# A nanobody on the IPT/TIG domain of Plexin-A4

The surface covered by this nanobody lay on the IPT/TIG domain of mouse Plexin-A4. It consisted mostly of loops, with aromatic and aliphatic side chains accompanied by a histidine and two arginines. Every structure and outcome described here was computed, and none was measured in a laboratory.

Target sequence: PRITEIIPVTGPREGGTKVTIRGENLGLEFRDIASHVKVAGVECSPLVDGYIPAEQIVCEMGEAKPSQHAGFVEICVAVCRPEFMARSSQLYYFM

Starting nanobody: QVQLQESGGGLVQAGSSLRLACAATGSSVSRLPMGWYRQAPGKQRGMVAIIKTDGTTIYADSVKGRFTISRDNAKNTVYLQMNSLKPEDTATYYCHALEIEEDYDGEELYFYWGQGTQVTVSS

A model of the two together, with the target as the first chain:
């Protein structure tokens, strides 16, 4: 799997931002990505209505901890092993 | 080891301008994403402005159009120009640098912080 773009790249620490993750080989069905979507170390809950097989994940940000300031998007497709994981090149920042 | 020293804070009236500076040692300001965070009393530290290594910039929504981040590689310094200041901009402003370090377990992010400079905006 490969992440090509994340939108937006900023959001409040309180959460609630819907983050769109675009890429390639992002699973065949929603359950493949539903268990592990992290944005800057924070749980981002995937939304089935925003899922496009292989191409797109939309998730809703949880609340950031005081120690969390920025980080990459990380996903697992089916299983959390290195060859089935993707990490963004862009960073997400908490305002 | 990166060390950061902020300057330029103070007490000003609403509508005024200030320019913060962050002098860096231990790395070039062009080699790391750098920027400014701020922390008001009772709040968590939050991003204000970032300048990436390629020169592109990211701003918090609350400061877009009023604040400008820039860098001067010759002085190894990053600046935050703050215009049209409002009371809600009152905070301790921290310079930061982000180091990305790869190892066999993946990539690790290291956040370097200055000691902070106080900006107080009175109405």
């Amino acid at each position: 799997p490969r992440i090509t773009e994340i939108i937006p790249v900023t959001g409040p620490r309180e959460g609630g931002t819907k983050v769109t993750i675009r890429g390639e080989n992002l699973g065949l069905e929603f359950r493949d990505i539903a268990s592990h979507v992290k944005v800057a170390g924070v749980e981002c809950s995937p939304l089935v209505d925003g899922y496009i097989p292989a191409e797109q994940i939309v998730c809703e940000m949880g609340e950031a901890k005081p120690s969390q300031h920025a980080g990459f998007v990380e996903i697992c497709v089916a299983v959390c092993r290195p060859e089935f994981m993707a990490r963004s090149s862009q960073l997400y920042y908490f305002m | 080891q990166v060390q950061l020293q902020e300057s330029g804070g103070g007490l000003v009236q609403a509508g005024s301008s200030l320019r913060l500076a962050c002098a860096a040692t231990g790395s070039s300001v062009s080699r790391l994403p750098m920027g400014w965070y701020r922390q008001a009393p009772g709040k968590q530290r939050g991003m204000v402005a970032i300048i990436k290594t390629d020169g592109t910039t990211i701003y918090a929504d609350s400061v877009k159009g009023r604040f400008t981040i820039s860098r001067d590689n010759a002085k190894n310094t990053v600046y935050l120009q703050m215009n049209s200041l409002k009371p809600e901009d009152t905070a301790t402003y921290y310079c930061h640098a982000l180091e990305i370090e790869e190892d066999y377990d993946g990539e690790e992010l290291y956040f370097y912080w200055g000691q902070g400079t106080q900006v107080t905006v009175s109405s």

Numbering runs sequentially along each chain and follows no antibody scheme. At the start, the binder's CDR2 lay against target V9 and Y93, and its CDR3 against target H69, A70, F72, R87 and L91. Framework residues extended the contact to target T10, R13, P66, F94 and M95. All mutations were made in the binder, and each variant was built from and compared with the working design, the best one so far.

## The CDR2 and CDR3 contacts

The first variant was I50->F + I58->V + E107->Y. Both isoleucines had rested on target Y93, I58 also on V9, and E107 had formed a salt bridge with target R87. Relative to the working design, the set was predicted to strongly disfavor complex formation. No reliable pose emerged. Tyrosine cannot supply the charge for a salt bridge, but the reshaped contacts at Y93 may have mattered as well.

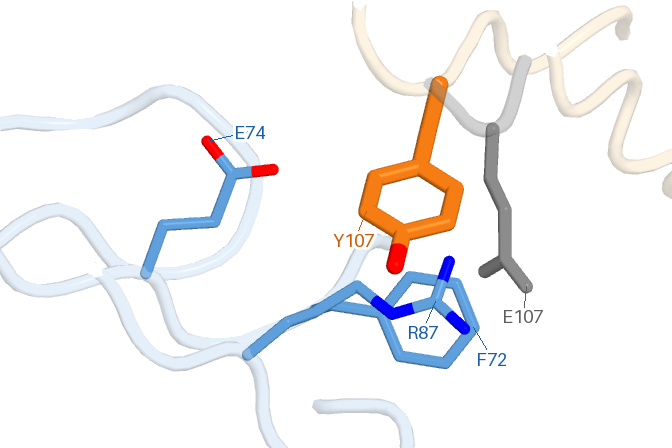
E107->Y near target F72, E74 and R87, with the old side chain gray, the new one orange and target residues blue. The close-ups each come from a single predicted structure, whose polar contacts are dashed; the text goes by what most predictions agree on, which may be fewer bonds.

In I58->V + I100->G + L109->F, the original residues had touched target V9 and Y93 (I58), F72 (I100), and F72 and L91 (L109). Given these mutations, the expected binding was diminished. The nanobody had no dependable placement, perhaps because two nonpolar contacts were trimmed while a third was enlarged.

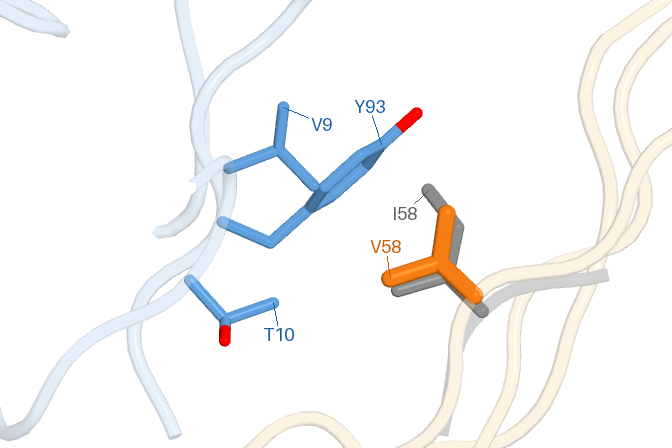
I58->V beside target V9, T10 and Y93.

L109->F alone replaced the leucine lying on target F72 and L91. This mutation greatly weakened predicted binding and left the pose uncertain. A rigid ring may fit poorly where the branched leucine sat, although the contacts did not explain why it cost less in the preceding combination.

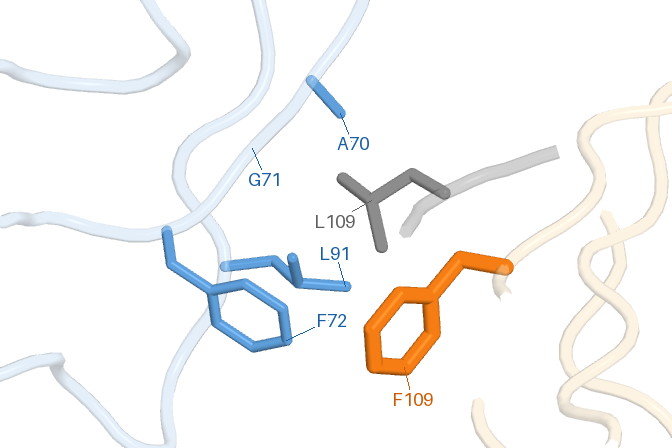
L109->F, overlaid on the earlier pose, with target A70, G71, F72 and L91.

I58->W put an indole in place of the isoleucine against target V9 and Y93. For this variant, computed binding was much lower. No clear docking arrangement was found, suggesting that the site could not accommodate so large a side chain.

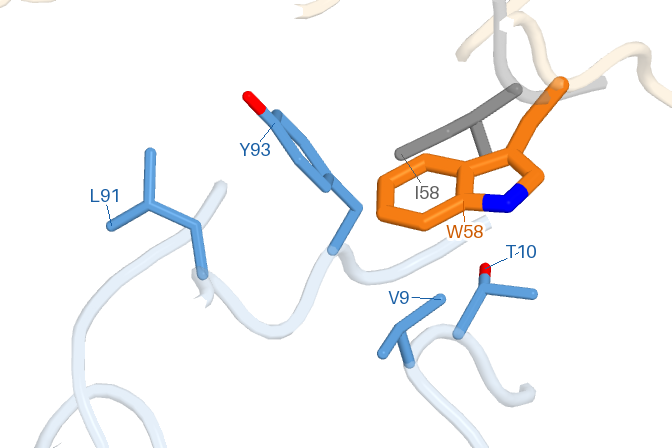
I58->W with target V9, T10, L91 and Y93.

## Along L91, H69 and V9

L98->I + E107->D + L109->K altered the two leucines on target L91, of which L109 also met F72, and the glutamate paired with target R87. The combination was predicted to work heavily against complex formation. With the pose unresolved, the altered branching, shortened acid and added charge all remained possible causes.

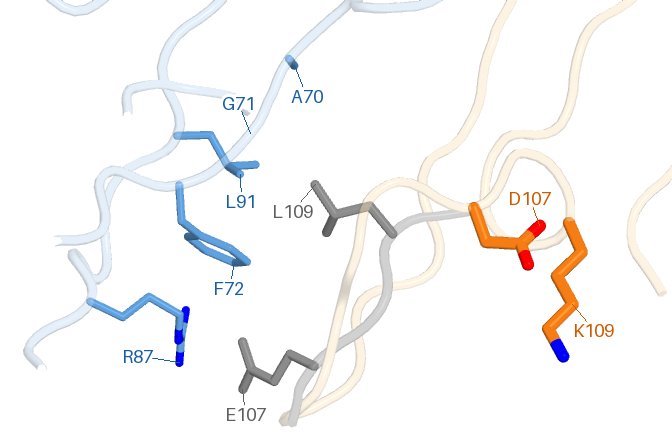
L109->K and E107->D, overlaid on the earlier pose, with target A70, G71, F72, R87 and L91.

F111->Y added a hydroxyl to the ring that lay over target H69 and A70. With this addition, binding was expected to be sharply diminished. The complex had no settled geometry, and one possibility was that the longer side chain lacked room.

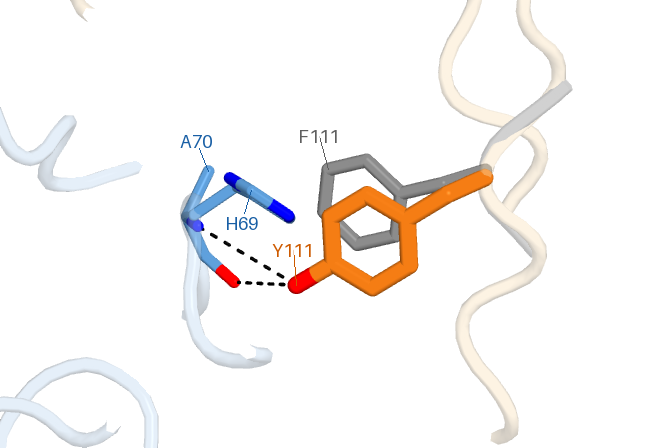
F111->Y next to target H69 and A70.

I58->R exchanged the isoleucine on target V9 and Y93 for a long cation. The mutation weakened modelled binding severely, and no trustworthy pose remained. Arginine probably offered a poor substitute for compact, nonpolar contact.

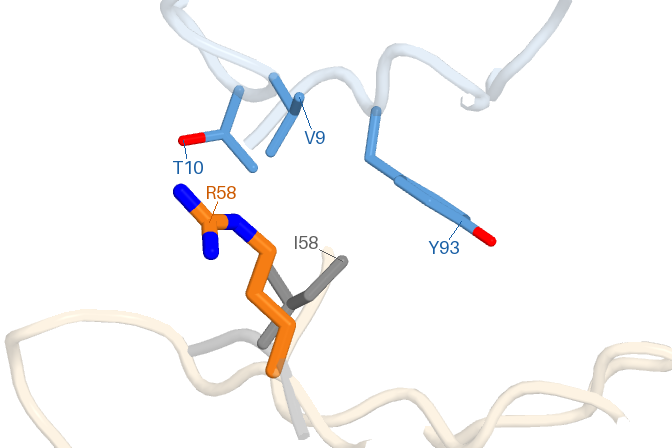
I58->R near target V9, T10 and Y93.

L109->K, now on its own, replaced the leucine touching target F72 and L91. Predicted binding was far lower, again without a well-defined complex. Placing a charge against these hydrophobic residues was probably costly, and it could have sufficed to explain the earlier triple mutant containing this lysine.

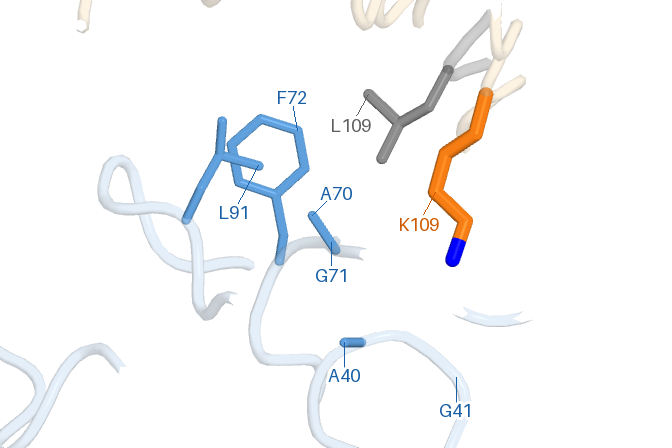
L109->K with target A40, G41, A70, G71, F72 and L91.

## Around Y93

K52->E reversed the charge of a CDR2 residue that had made no consistent contact with the target. Relative to the working design, it was predicted to favor complex formation. The glutamate lay against target Y93 and hydrogen-bonded to it. A carboxylate is a good acceptor for a tyrosine hydroxyl, so the gain plausibly came from adding a polar bond to a residue already held by nonpolar contacts. This variant became the working design.

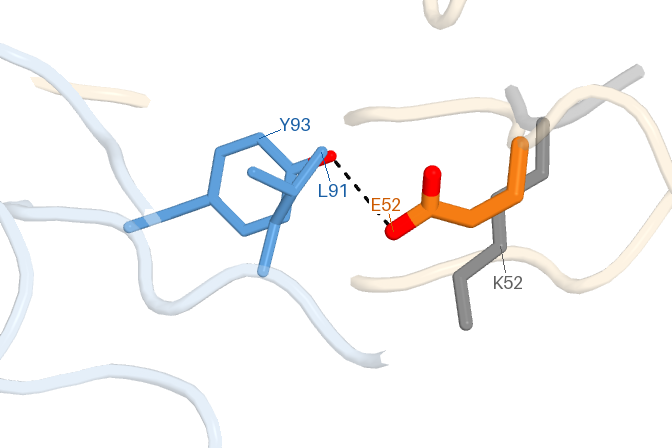
K52->E beside target L91 and Y93.

P33->V changed a CDR1 proline that only grazed target L91 and Y93. Given this mutation, the expected binding was greatly diminished. The valine settled against Y93, but binder Y37 lost its hydrogen bond to the backbone of target H69. A local gain in contact may have come with an unfavorable shift elsewhere.

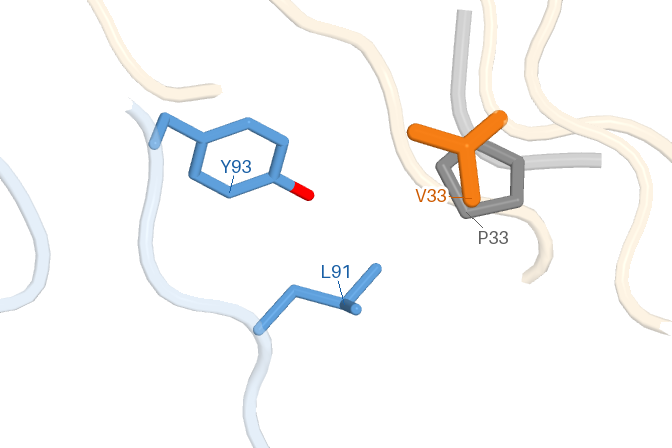
P33->V with target L91 and Y93.

I50->K + I58->R + E102->D changed both isoleucines on target Y93, including the one reaching V9, and a glutamate that scarcely met target R87. Together they drastically weakened predicted binding. No reliable pose was obtained. Two cations on a nonpolar patch were the likely difficulty, consistent with the earlier result for I58->R alone.

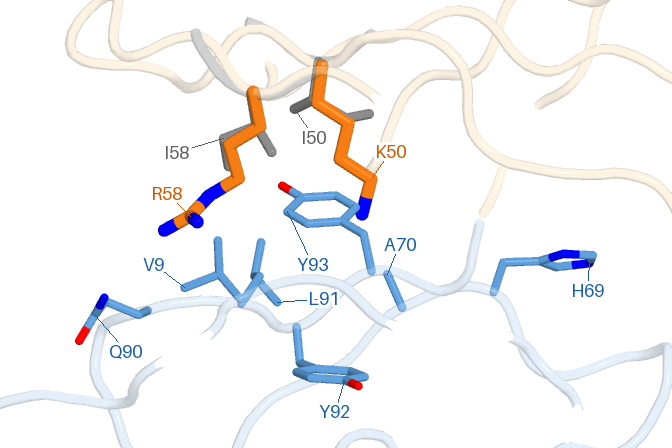
I58->R and I50->K, overlaid on the earlier pose, with target V9, H69, A70 and Q90 through Y93.

P33->E + I58->L + L109->H replaced the proline at the fringe of target L91 and Y93, the isoleucine on V9 and Y93, and a leucine whose contact was now with F72. For this set, computed binding was much lower and the placement indeterminate. Added polarity near hydrophobic target residues may have contributed, although no mutation was isolated.

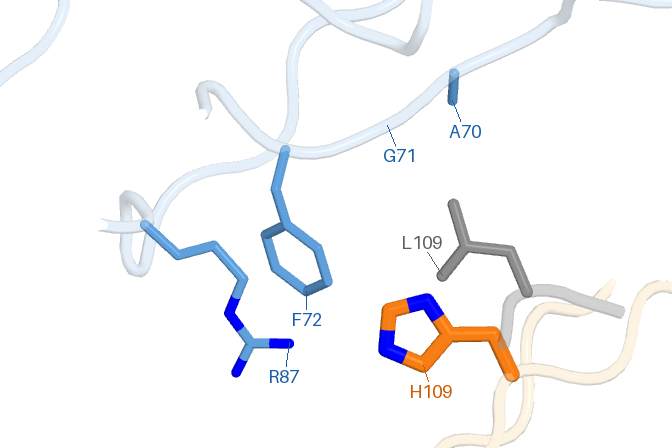
L109->H, overlaid on the earlier pose, with target A70, G71, F72 and R87.

I58->S + L98->K + L109->G involved the residues covering target V9 and Y93, L91, and F72, respectively. The variant was predicted to strongly disfavor complex formation, and it gave no credible pose. Losing three branched hydrophobic side chains at once probably removed much of the complementary surface.

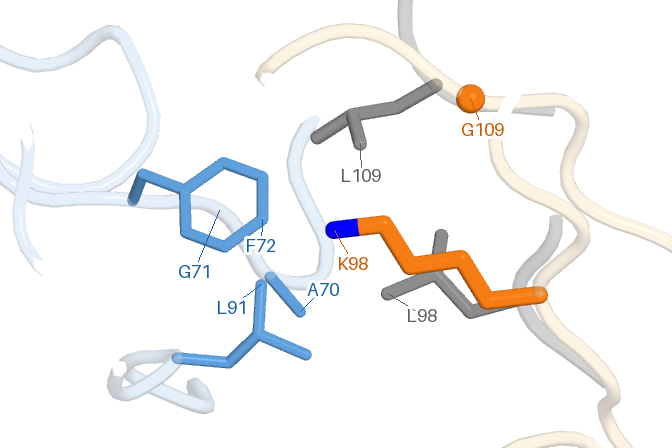
L98->K and L109->G, overlaid on the earlier pose, with target A70, G71, F72 and L91.

E52->L replaced the glutamate that touched and hydrogen-bonded to target Y93. With leucine there, expected binding was sharply diminished and the pose became uncertain. Leucine cannot make that bond, but the original lysine had not made it either, so a nonpolar group may have carried an additional penalty here.

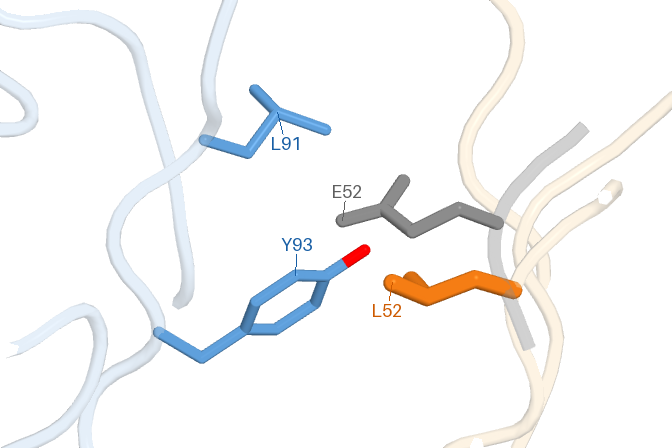
E52->L near target L91 and Y93.

## From the H69 edge to F72

P33->V + T57->K + F111->N combined changes to the proline skimming target L91 and Y93, a threonine with no regular target contact, and the phenylalanine on target H69 and A70. These mutations strengthened predicted binding, and all three were carried into the working design. V33 now lay against both L91 and Y93, K57 made no lasting contact, and N111 only brushed H69. Binder Y37 again lost its hydrogen bond to H69, so that loss could not by itself explain the result for P33->V alone. The smaller residue at 111 may have let the valine seat more fully, but no single mutation could be credited.

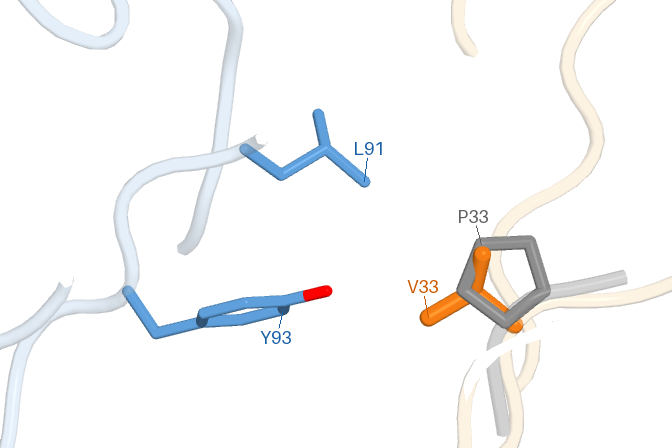
P33->V in the triple mutant, with target L91 and Y93.

E52->D + I58->L + I100->G altered the hydrogen bond partner of target Y93, the isoleucine on V9 and Y93, and the isoleucine on F72. Predicted binding was far lower. D52 kept the bond and L58 kept both contacts, whereas G100 no longer engaged the target. In the framework, Q44 lost target R13, and M47 lost T10 and Y93. Uncovering F72 may have helped loosen the wider interface.

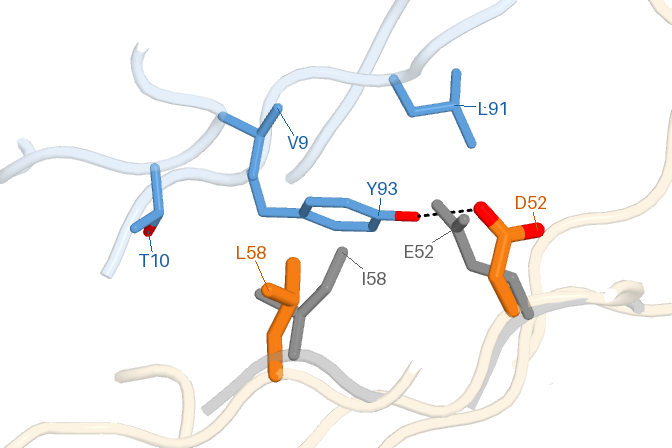
I58->L and E52->D with target V9, T10, L91 and Y93.

K57->E + I100->V + L109->Q changed a lysine without a steady partner and two residues resting on target F72. Relative to the working design, complex formation was predicted to be strongly disfavored. E57 found no partner either, and V100 stayed on F72, while Q109 traded that ring for a hydrogen bond to the backbone of target A70. Binder E52 gained contact with Y93, but V33, Q44 and M47 parted from target L91, R13 and T10, respectively. The new bond apparently did not repay the lost packing.

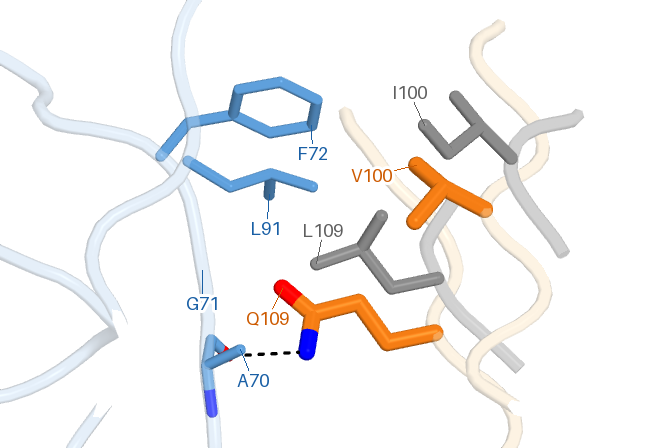
L109->Q and I100->V with target A70, G71, F72 and L91.

I50->L + I100->Q + E107->N replaced the isoleucines on target Y93 and F72 and the glutamate that touched F72 and paired with R87. Given this set, the expected binding was diminished. L50 and Q100 retained their partners, but N107 made only a backbone hydrogen bond with R87. Binder E52 again gained contact with Y93, and V33, Q44 and M47 lost the same contacts as in the preceding variant. Loss of the salt bridge was a plausible, though unisolated, cause.

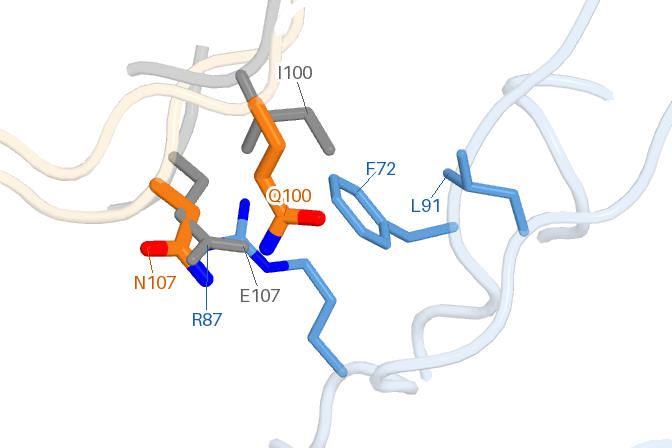
E107->N and I100->Q with target F72, R87 and L91.

L109->S shortened the leucine on target F72 to a small polar residue. It greatly weakened modelled binding. Serine made no persistent contact, binder Q44 lost target R13, and binder M47 lost T10 and Y93. The leucine therefore seemed to help position the whole nanobody.

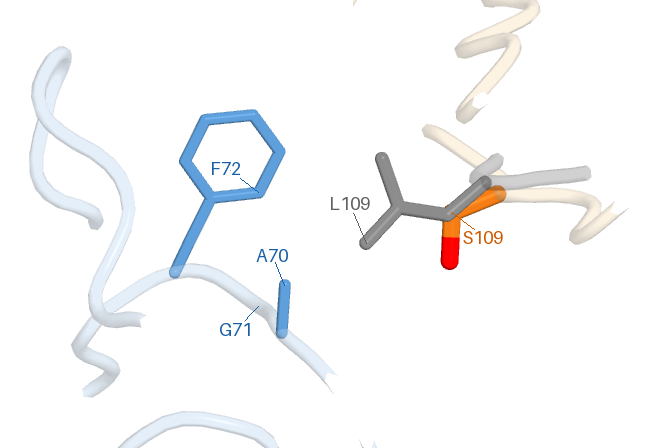
L109->S beside target A70, G71 and F72.

## The interface as a whole

The best design carried P33->V + K52->E + T57->K + F111->N. Its predicted binding was far better than that of the start, and its modelled interface was of moderate confidence.

Final nanobody: QVQLQESGGGLVQAGSSLRLACAATGSSVSRLVMGWYRQAPGKQRGMVAIIETDGTKIYADSVKGRFTISRDNAKNTVYLQMNSLKPEDTATYYCHALEIEEDYDGEELYNYWGQGTQVTVSS

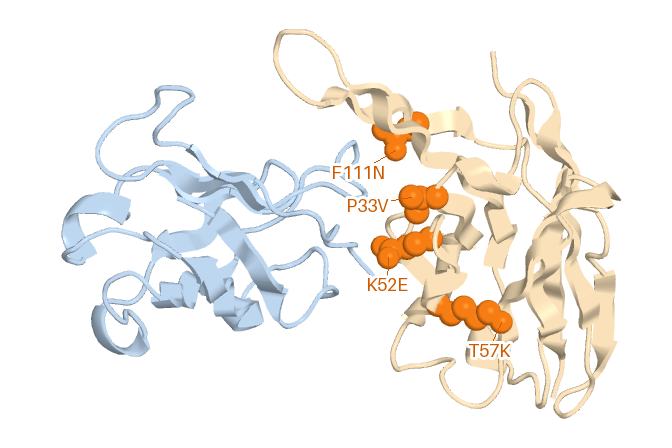
The final complex, with the target pale blue, the binder pale orange and side chains that differ from the start as orange spheres.

The predictions favored medium-sized aliphatic side chains on the target's hydrophobic residues: binder I50 and I58 on Y93, with I58 also on V9, L98 on L91, and I100 and L109 on F72. Single mutations supported this most directly at 58 and 109. They also favored glutamate at 52 as a hydrogen bond partner for target Y93. Glutamate at 107 appeared suited to target R87, although it was changed only in combinations, and valine at 33 was favored only alongside K57 and N111.

The binder's framework, never mutated, supplied the rest: Y37 and W113 on target H69, Q44 on R13 and P66, R45 in a backbone hydrogen bond with R13, and A60 on M95. Binder M47 touched target T10, Y93 and M95 and bonded backbone to backbone with F94. The predictions argued against bulky rings or positive charges at binder positions 58 and 109, a small polar residue at 109, leucine at 52 and tyrosine at 111.